# Fitting a helical minibinder to a response regulator

How does a small protein grip a surface that mixes oily side chains with charges? It must cover the hydrocarbon while compensating any polar group it takes away from water. Our target, a response regulator from Chloroflexota, poses this problem across a helical face and nearby loops.

Target sequence: MAKILLVEDDALIRDLIAYRLQNHHFDVVAASDGKEGVLLAKSENPDLILMDMRMPIMDGWEATEQIKTWPPTATIPIIALTAQSAAIVGQREMSVSYDGYAQKPVEFKRLLTQIESLIQQRIVA

Starting binder: SDDDEDEKRFKKLKKFLISLLSKLKGEERYKFAEEFDEAVESGDIEKMEDLLDKLFSEYMIMKQ

The two are predicted to dock like this:
């Protein structure tokens, strides 16, 4: 059973996405901010991370950089959850890049397809 | 077994739908409340999930 780390500060959005993923047979670990997300990425070793980009304490860009630059977690695929278009998110100058983007409002079927594809690509790689 | 799983799913979906409805205001709330009543009365899990996706989208737009 694949494990997903969901990093999202809105409790209702977090609980609902976790519910939908659990119905599709994923284990879900949830974090409410980027700092907790980085800690759980290290301790839980998830198969994929859903990262909300705007959060208090540590935003998604900061969390992604920490995860992607730490060798034990660097290969975990990260899907950015963002209100902005994928083109705008990708324009931010960073040393790392995301593996996928999901523009809010999130369409679950498309998100699920993207999750499955990225997990499968990692296994093959 | 299967009946227990459907009952759990129905109850959980209903709780989420009520939570999302409570966040809406005005005419949107009335519109979706009617659709909620119909979906719950039917007991159709797929219909409730479709409504959940609609309300979730509205909630995420509202939070922007």

All structures and binding outcomes here are computed, with no affinity measurements behind them. Each step mutates the binder and compares it with the reference, the best design so far.

## Step 1: Lys12 to Met

Q: Lys12, in the binder's first helix, lies against target Tyr19. Should we worry about replacing it with Met?

A: No, predicted binding is about the same, and the reference stays. Met keeps the contact, suggesting that the ring needs the chain more than the charge.

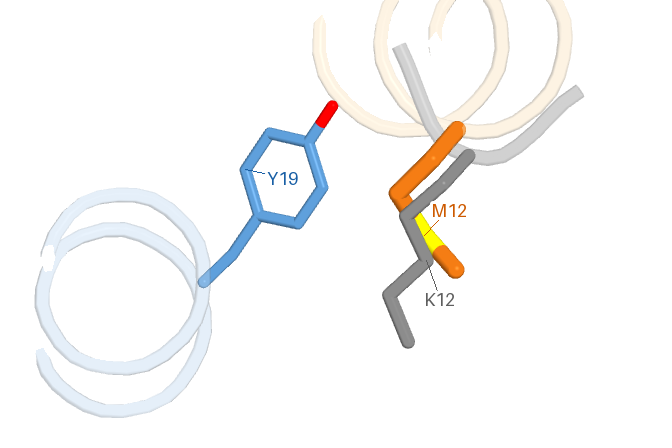
Lys12 to Met beside target Tyr19, with the old side chain gray, the new one orange and target residues blue. The close-ups each come from a single predicted structure, whose polar contacts are dashed; only those that persist from model to model count as bonds in the text.

## Step 2: Arg9 to Lys

Q: Arg9 grazes target Tyr19 and Asn23. Does Lys reduce affinity?

A: No, predicted affinity holds steady, so the reference stands. Lys still brushes Tyr19, and this conservative swap probably has little to disturb.

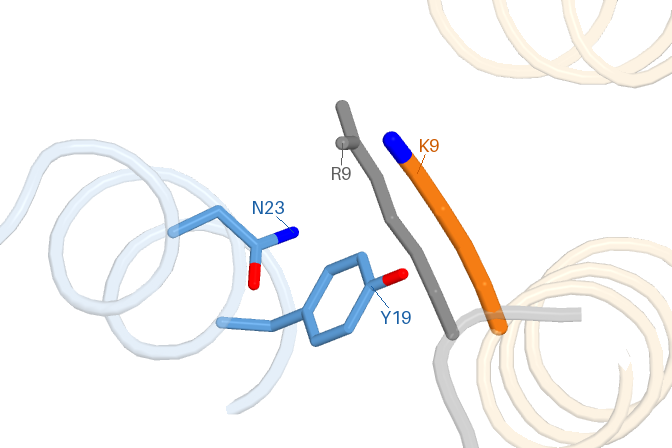
Arg9 to Lys, with target Tyr19 and Asn23.

## Step 3: Leu20 to Met

Q: Leu20 rests on target Leu12 and Leu16. Does the Met variant bind more tightly?

A: No, less tightly in the prediction, and we keep Leu. Met reaches both leucines, but its flexible chain may cost more to hold still.

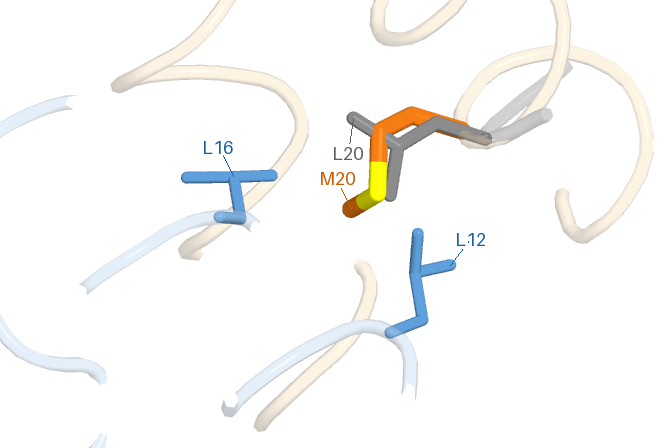
Leu20 to Met, with target Leu12 and Leu16.

## Step 4: Lys12 to Glu, Leu20 to Arg

Q: Lys12 meets target Tyr19, and Leu20 meets target Leu12 and Leu16. Could Glu and Arg here wreck binding?

A: Yes, predicted binding worsens greatly, and both are dropped. No reliable arrangement emerges. Burying Arg among leucines is a plausible cause, though Glu may contribute.

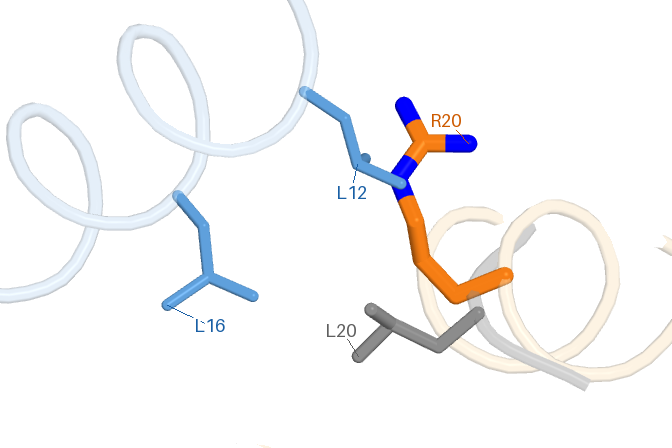
Leu20 to Arg by target Leu12 and Leu16, with the variant laid onto the earlier design's pose.

## Step 5: Leu13 to Phe, Lys23 to Trp

Q: Leu13 touches target Tyr19, and Lys23 touches target Leu12. Do Phe and Trp lower affinity?

A: Yes, computed affinity falls, and neither is kept. Phe retains Tyr19, while Trp only skims Leu12. Either ring might fit awkwardly.

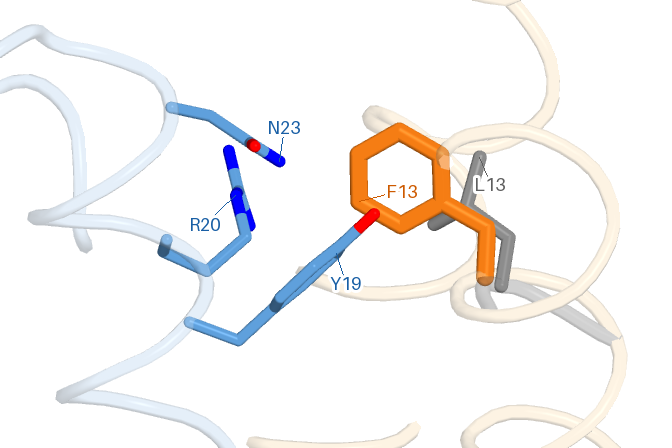
Leu13 to Phe, with target Tyr19, Arg20 and Asn23.

## Step 6: Tyr59 to Phe

Q: Tyr59, in the third helix, hydrogen-bonds to target Asp10 and nestles against it, Leu12 and Ile13. Does Phe give a tighter complex?

A: No, it is predicted to be far weaker, so Tyr stays. The binder has no dependable placement. Only a hydroxyl has gone, implying that its bond to Asp10 is an anchor.

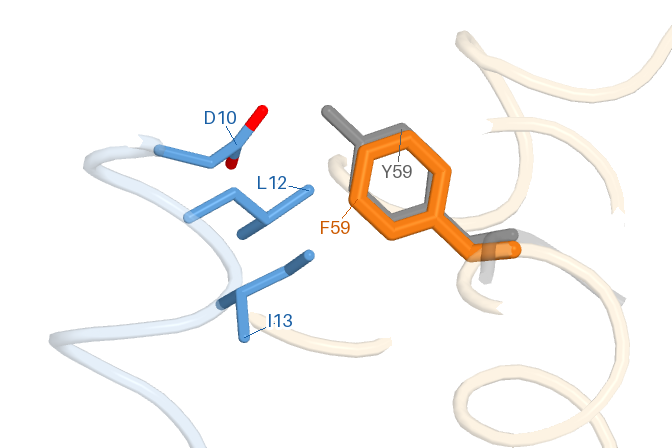
Tyr59 to Phe, with target Asp10, Leu12 and Ile13.

## Step 7: Lys12 to Trp, Asp53 to Gln

Q: Lys12 leans on target Tyr19, and Asp53 forms a salt bridge with target Arg20. Are Trp and Gln cause for concern?

A: Yes, modelled binding is much worse, and we discard both. The docking becomes uncertain. Neutral Gln cannot form the salt bridge and Trp may crowd its neighbours, but we cannot separate these effects.

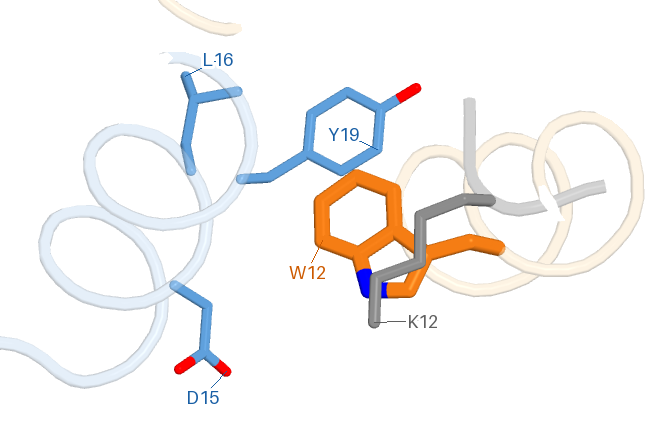
Lys12 to Trp, with target Asp15, Leu16 and Tyr19.

## Step 8: Met60 to Gln

Q: Met60 contacts target Ile13 and the loop residues Lys104, Pro105 and Val106. Does Gln reduce affinity?

A: No, predicted affinity rises greatly, making this the reference. Gln lies along Pro105 and Val106 and hydrogen-bonds to the Val106 backbone. Loops often leave backbone groups unpaired, and satisfying one probably outweighs the lost nonpolar contact.

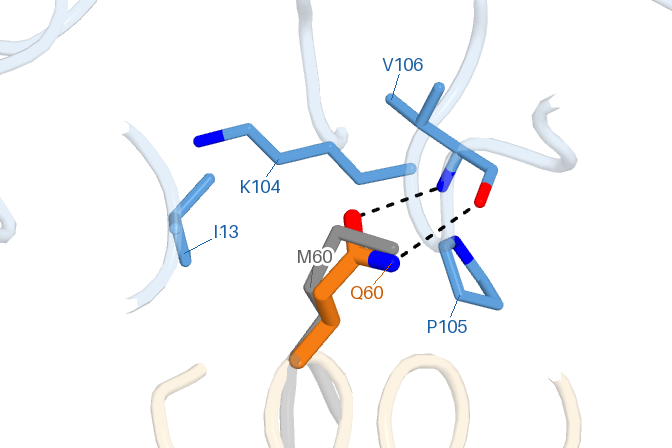
Met60 to Gln, with target Ile13, Lys104, Pro105 and Val106.

## Step 9: Leu20 to Met

Q: With Gln60 present, Leu20 still covers target Leu12 and Leu16. Does Met bind more tightly in this setting?

A: No, the prediction is weaker, and Leu remains. Met keeps both contacts, but binder Phe16 loses target Leu12 while binder Phe56 gains target Val106. Met may unsettle the surrounding packing.

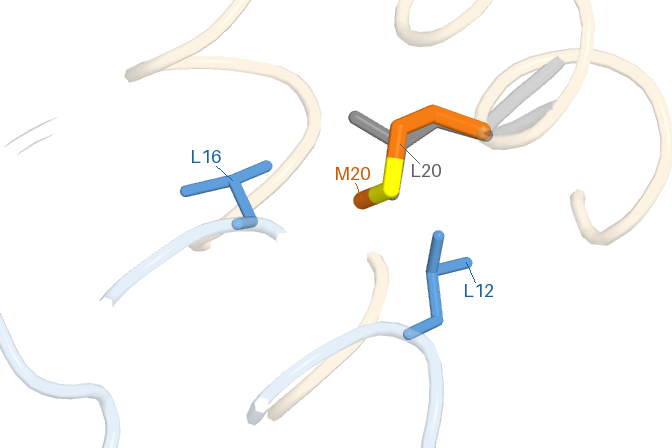
Leu20 to Met, with target Leu12 and Leu16.

## Step 10: Glu49 to Asp

Q: Glu49, in the third helix, hardly reaches target Arg20. Might Asp spoil binding?

A: No, it is predicted to enhance it, and Asp joins the reference. It makes a salt bridge and a backbone hydrogen bond with Arg20. The shorter chain apparently places the same charge better.

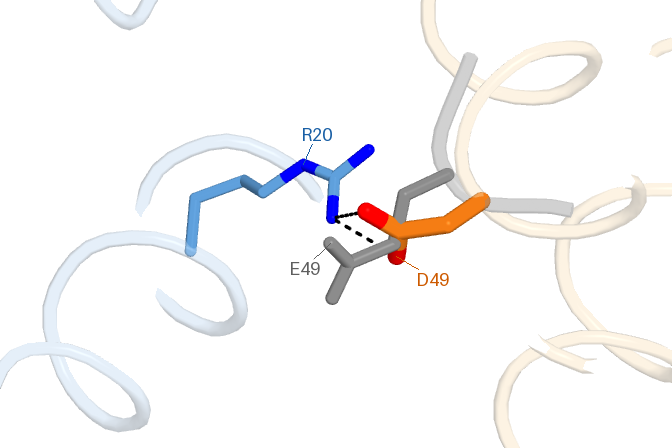
Glu49 to Asp, with target Arg20.

## Step 11: Ser57 to Ile

Q: Ser57 brushes target Pro105. Does Ile weaken the interaction?

A: No, predicted affinity is about level, and we retain Ser. Ile settles against target Pro105 and Glu107, so added contact need not bring a gain.

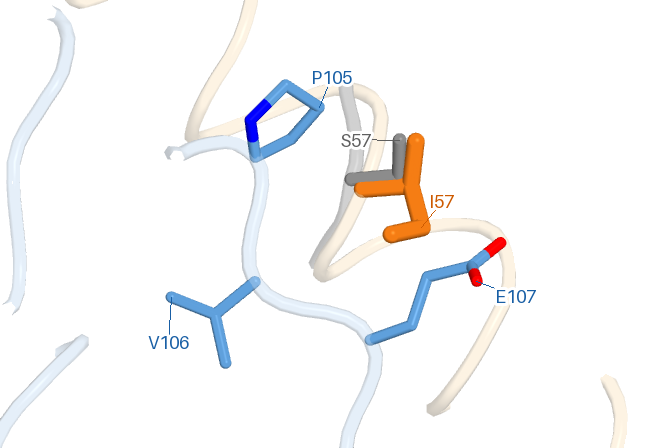
Ser57 to Ile, with target Pro105, Val106 and Glu107.

## Step 12: Leu13 to Val, Gln60 to Leu

Q: Leu13 meets target Tyr19, while Gln60 touches target Ile13, Pro105 and Val106, bonding to the Val106 backbone. Do Val and Leu tighten binding?

A: No, it is predicted to be far looser, and both are set aside. Val keeps Tyr19, and Leu60 touches target Ile13 and Lys104. The backbone bond disappears, as do binder Asp49's links to target Arg20. These losses probably matter, though neither mutation is isolated.

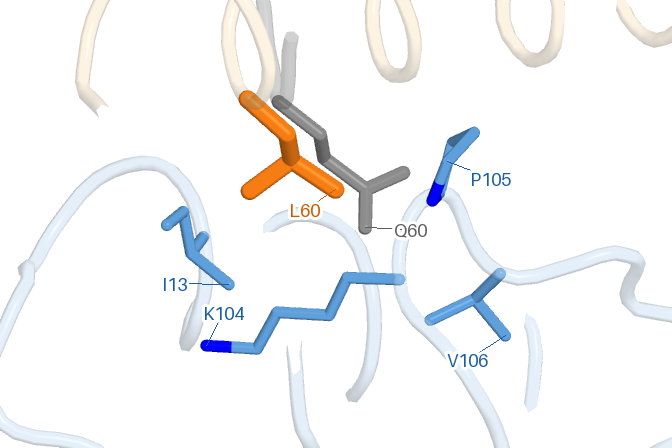
Gln60 to Leu, with target Ile13, Lys104, Pro105 and Val106.

## Step 13: Arg9 to Glu, Leu13 to Ser

Q: Arg9 skims target Tyr19, and Leu13 presses on it. Should Glu and Ser worry us?

A: Yes, computed binding drops sharply, leaving the reference unchanged. Ser still meets Tyr19, but Glu grazes target Gln22. Binder Lys12 leaves Tyr19 as binder Phe36 and Met48 arrive, suggesting that the pair shifts how the binder sits.

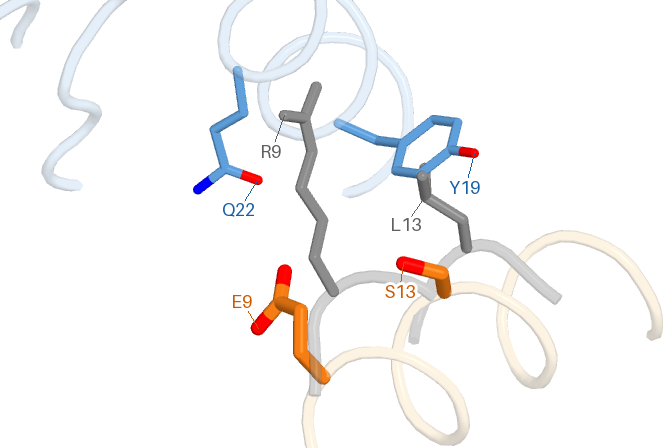
Leu13 to Ser and Arg9 to Glu by target Tyr19 and Gln22, with the old binder laid onto the new pose.

## Step 14: Leu13 to Arg

Q: Leu13 sits against target Tyr19. Does Arg alone reduce affinity?

A: Yes, predicted affinity decreases, so Leu stays. Arg keeps the contact and adds a hydrogen bond to Tyr19, but binder Asp49 loses target Arg20, and binder Ser19 loses target Leu12. The local gain seems to cost more elsewhere.

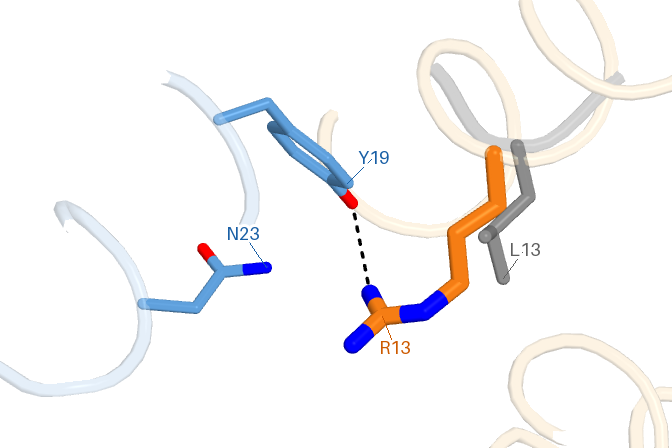
Leu13 to Arg, with target Tyr19 and Asn23.

## Step 15: Lys12 to Met

Q: Lys12 still flanks target Tyr19. With Gln60 and Asp49 present, does Met bind more tightly?

A: No, about as tightly in the model, and we keep Lys. Either slender chain appears to serve the ring.

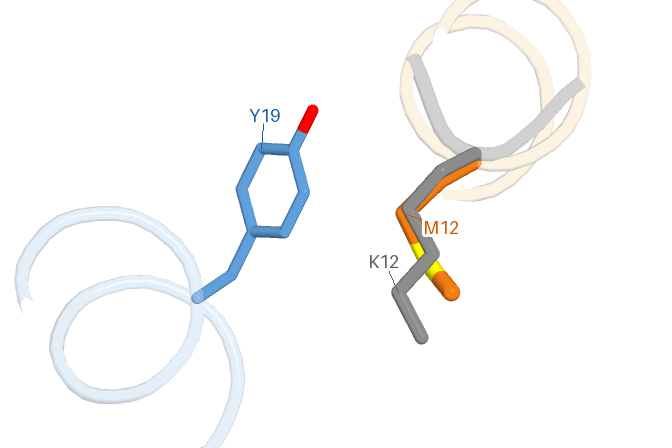
Lys12 to Met, with target Tyr19.

## Step 16: Ser19 to Lys, Leu20 to Phe

Q: In the present reference, Ser19 and Leu20 both touch target Leu12. Could Lys and Phe damage binding?

A: No, predicted binding improves, and both enter the reference. Lys stays on Leu12, while Phe spans target Leu12 and Leu16. A rigid ring may cover this oily patch well, though Lys could share the credit.

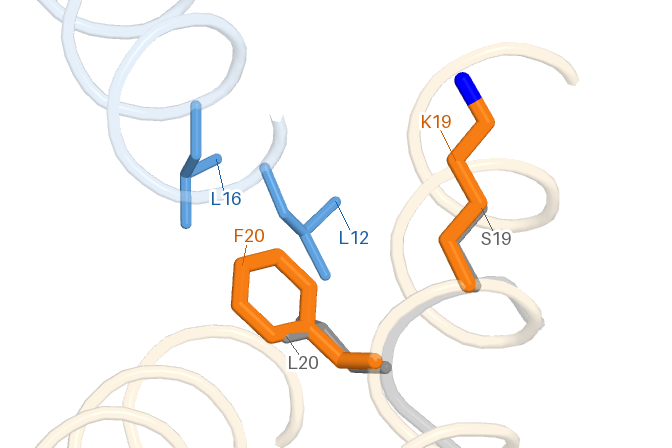
Leu20 to Phe and Ser19 to Lys, with target Leu12 and Leu16.

## Step 17: Gln60 to Ile

Q: Gln60 lies along target Pro105 and Val106, bonded to the latter's backbone. Does Ile lower affinity?

A: Yes, modelled affinity declines, so Gln remains. Ile touches target Lys104 and Pro105 but has no side-chain group for hydrogen bonding. Binder Gln64 also loses its bond to the Lys104 backbone. This loop seems to prefer polar partners.

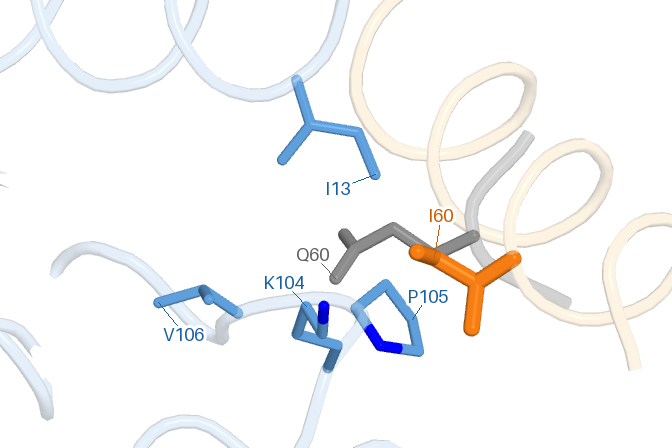
Gln60 to Ile, with target Ile13, Lys104, Pro105 and Val106.

## The resulting design

The best design carries Ser19 to Lys, Leu20 to Phe, Glu49 to Asp and Met60 to Gln. It is predicted to bind far better than the start, with a confidently modelled interface.

Final binder: SDDDEDEKRFKKLKKFLIKFLSKLKGEERYKFAEEFDEAVESGDIEKMDDLLDKLFSEYQIMKQ

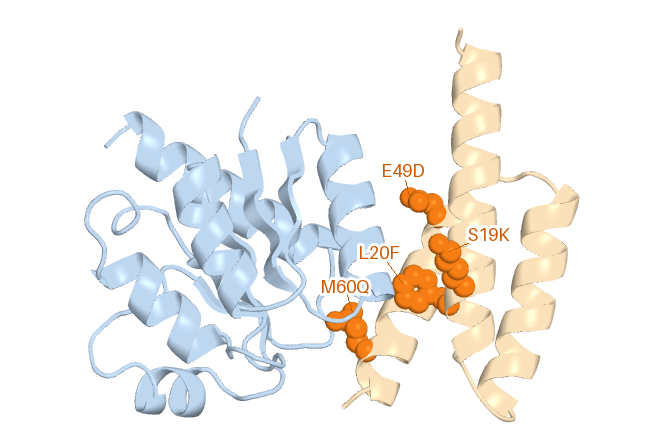
The final complex, with the target pale blue, the binder pale orange and side chains that differ from the start as orange spheres.

## What this target wants

The predictions favor a nonpolar centre bordered by well-placed polar groups. Binder Phe16, Phe20, Leu52 and Phe56 together cover target Leu12, Ile13, Leu16 and Ile17. Near target Tyr19, binder position 12 accepts Lys or Met, and no tested replacement improves on binder Leu13.

Around this centre, they favor binder Tyr59's hydroxyl at target Asp10, where binder Lys63 adds a salt bridge, and binder Asp49 and Asp53 at target Arg20. Binder Gln60 supplies an amide for the target's Val106 backbone.

They argue against Phe at binder position 59, nonpolar side chains at 60, and Met or Arg at 13 or 20 where those were tried: Arg at 13, Met at 20 and, less certainly, Arg at 20. Above all, avoid gaining a local contact at the expense of the polar anchors.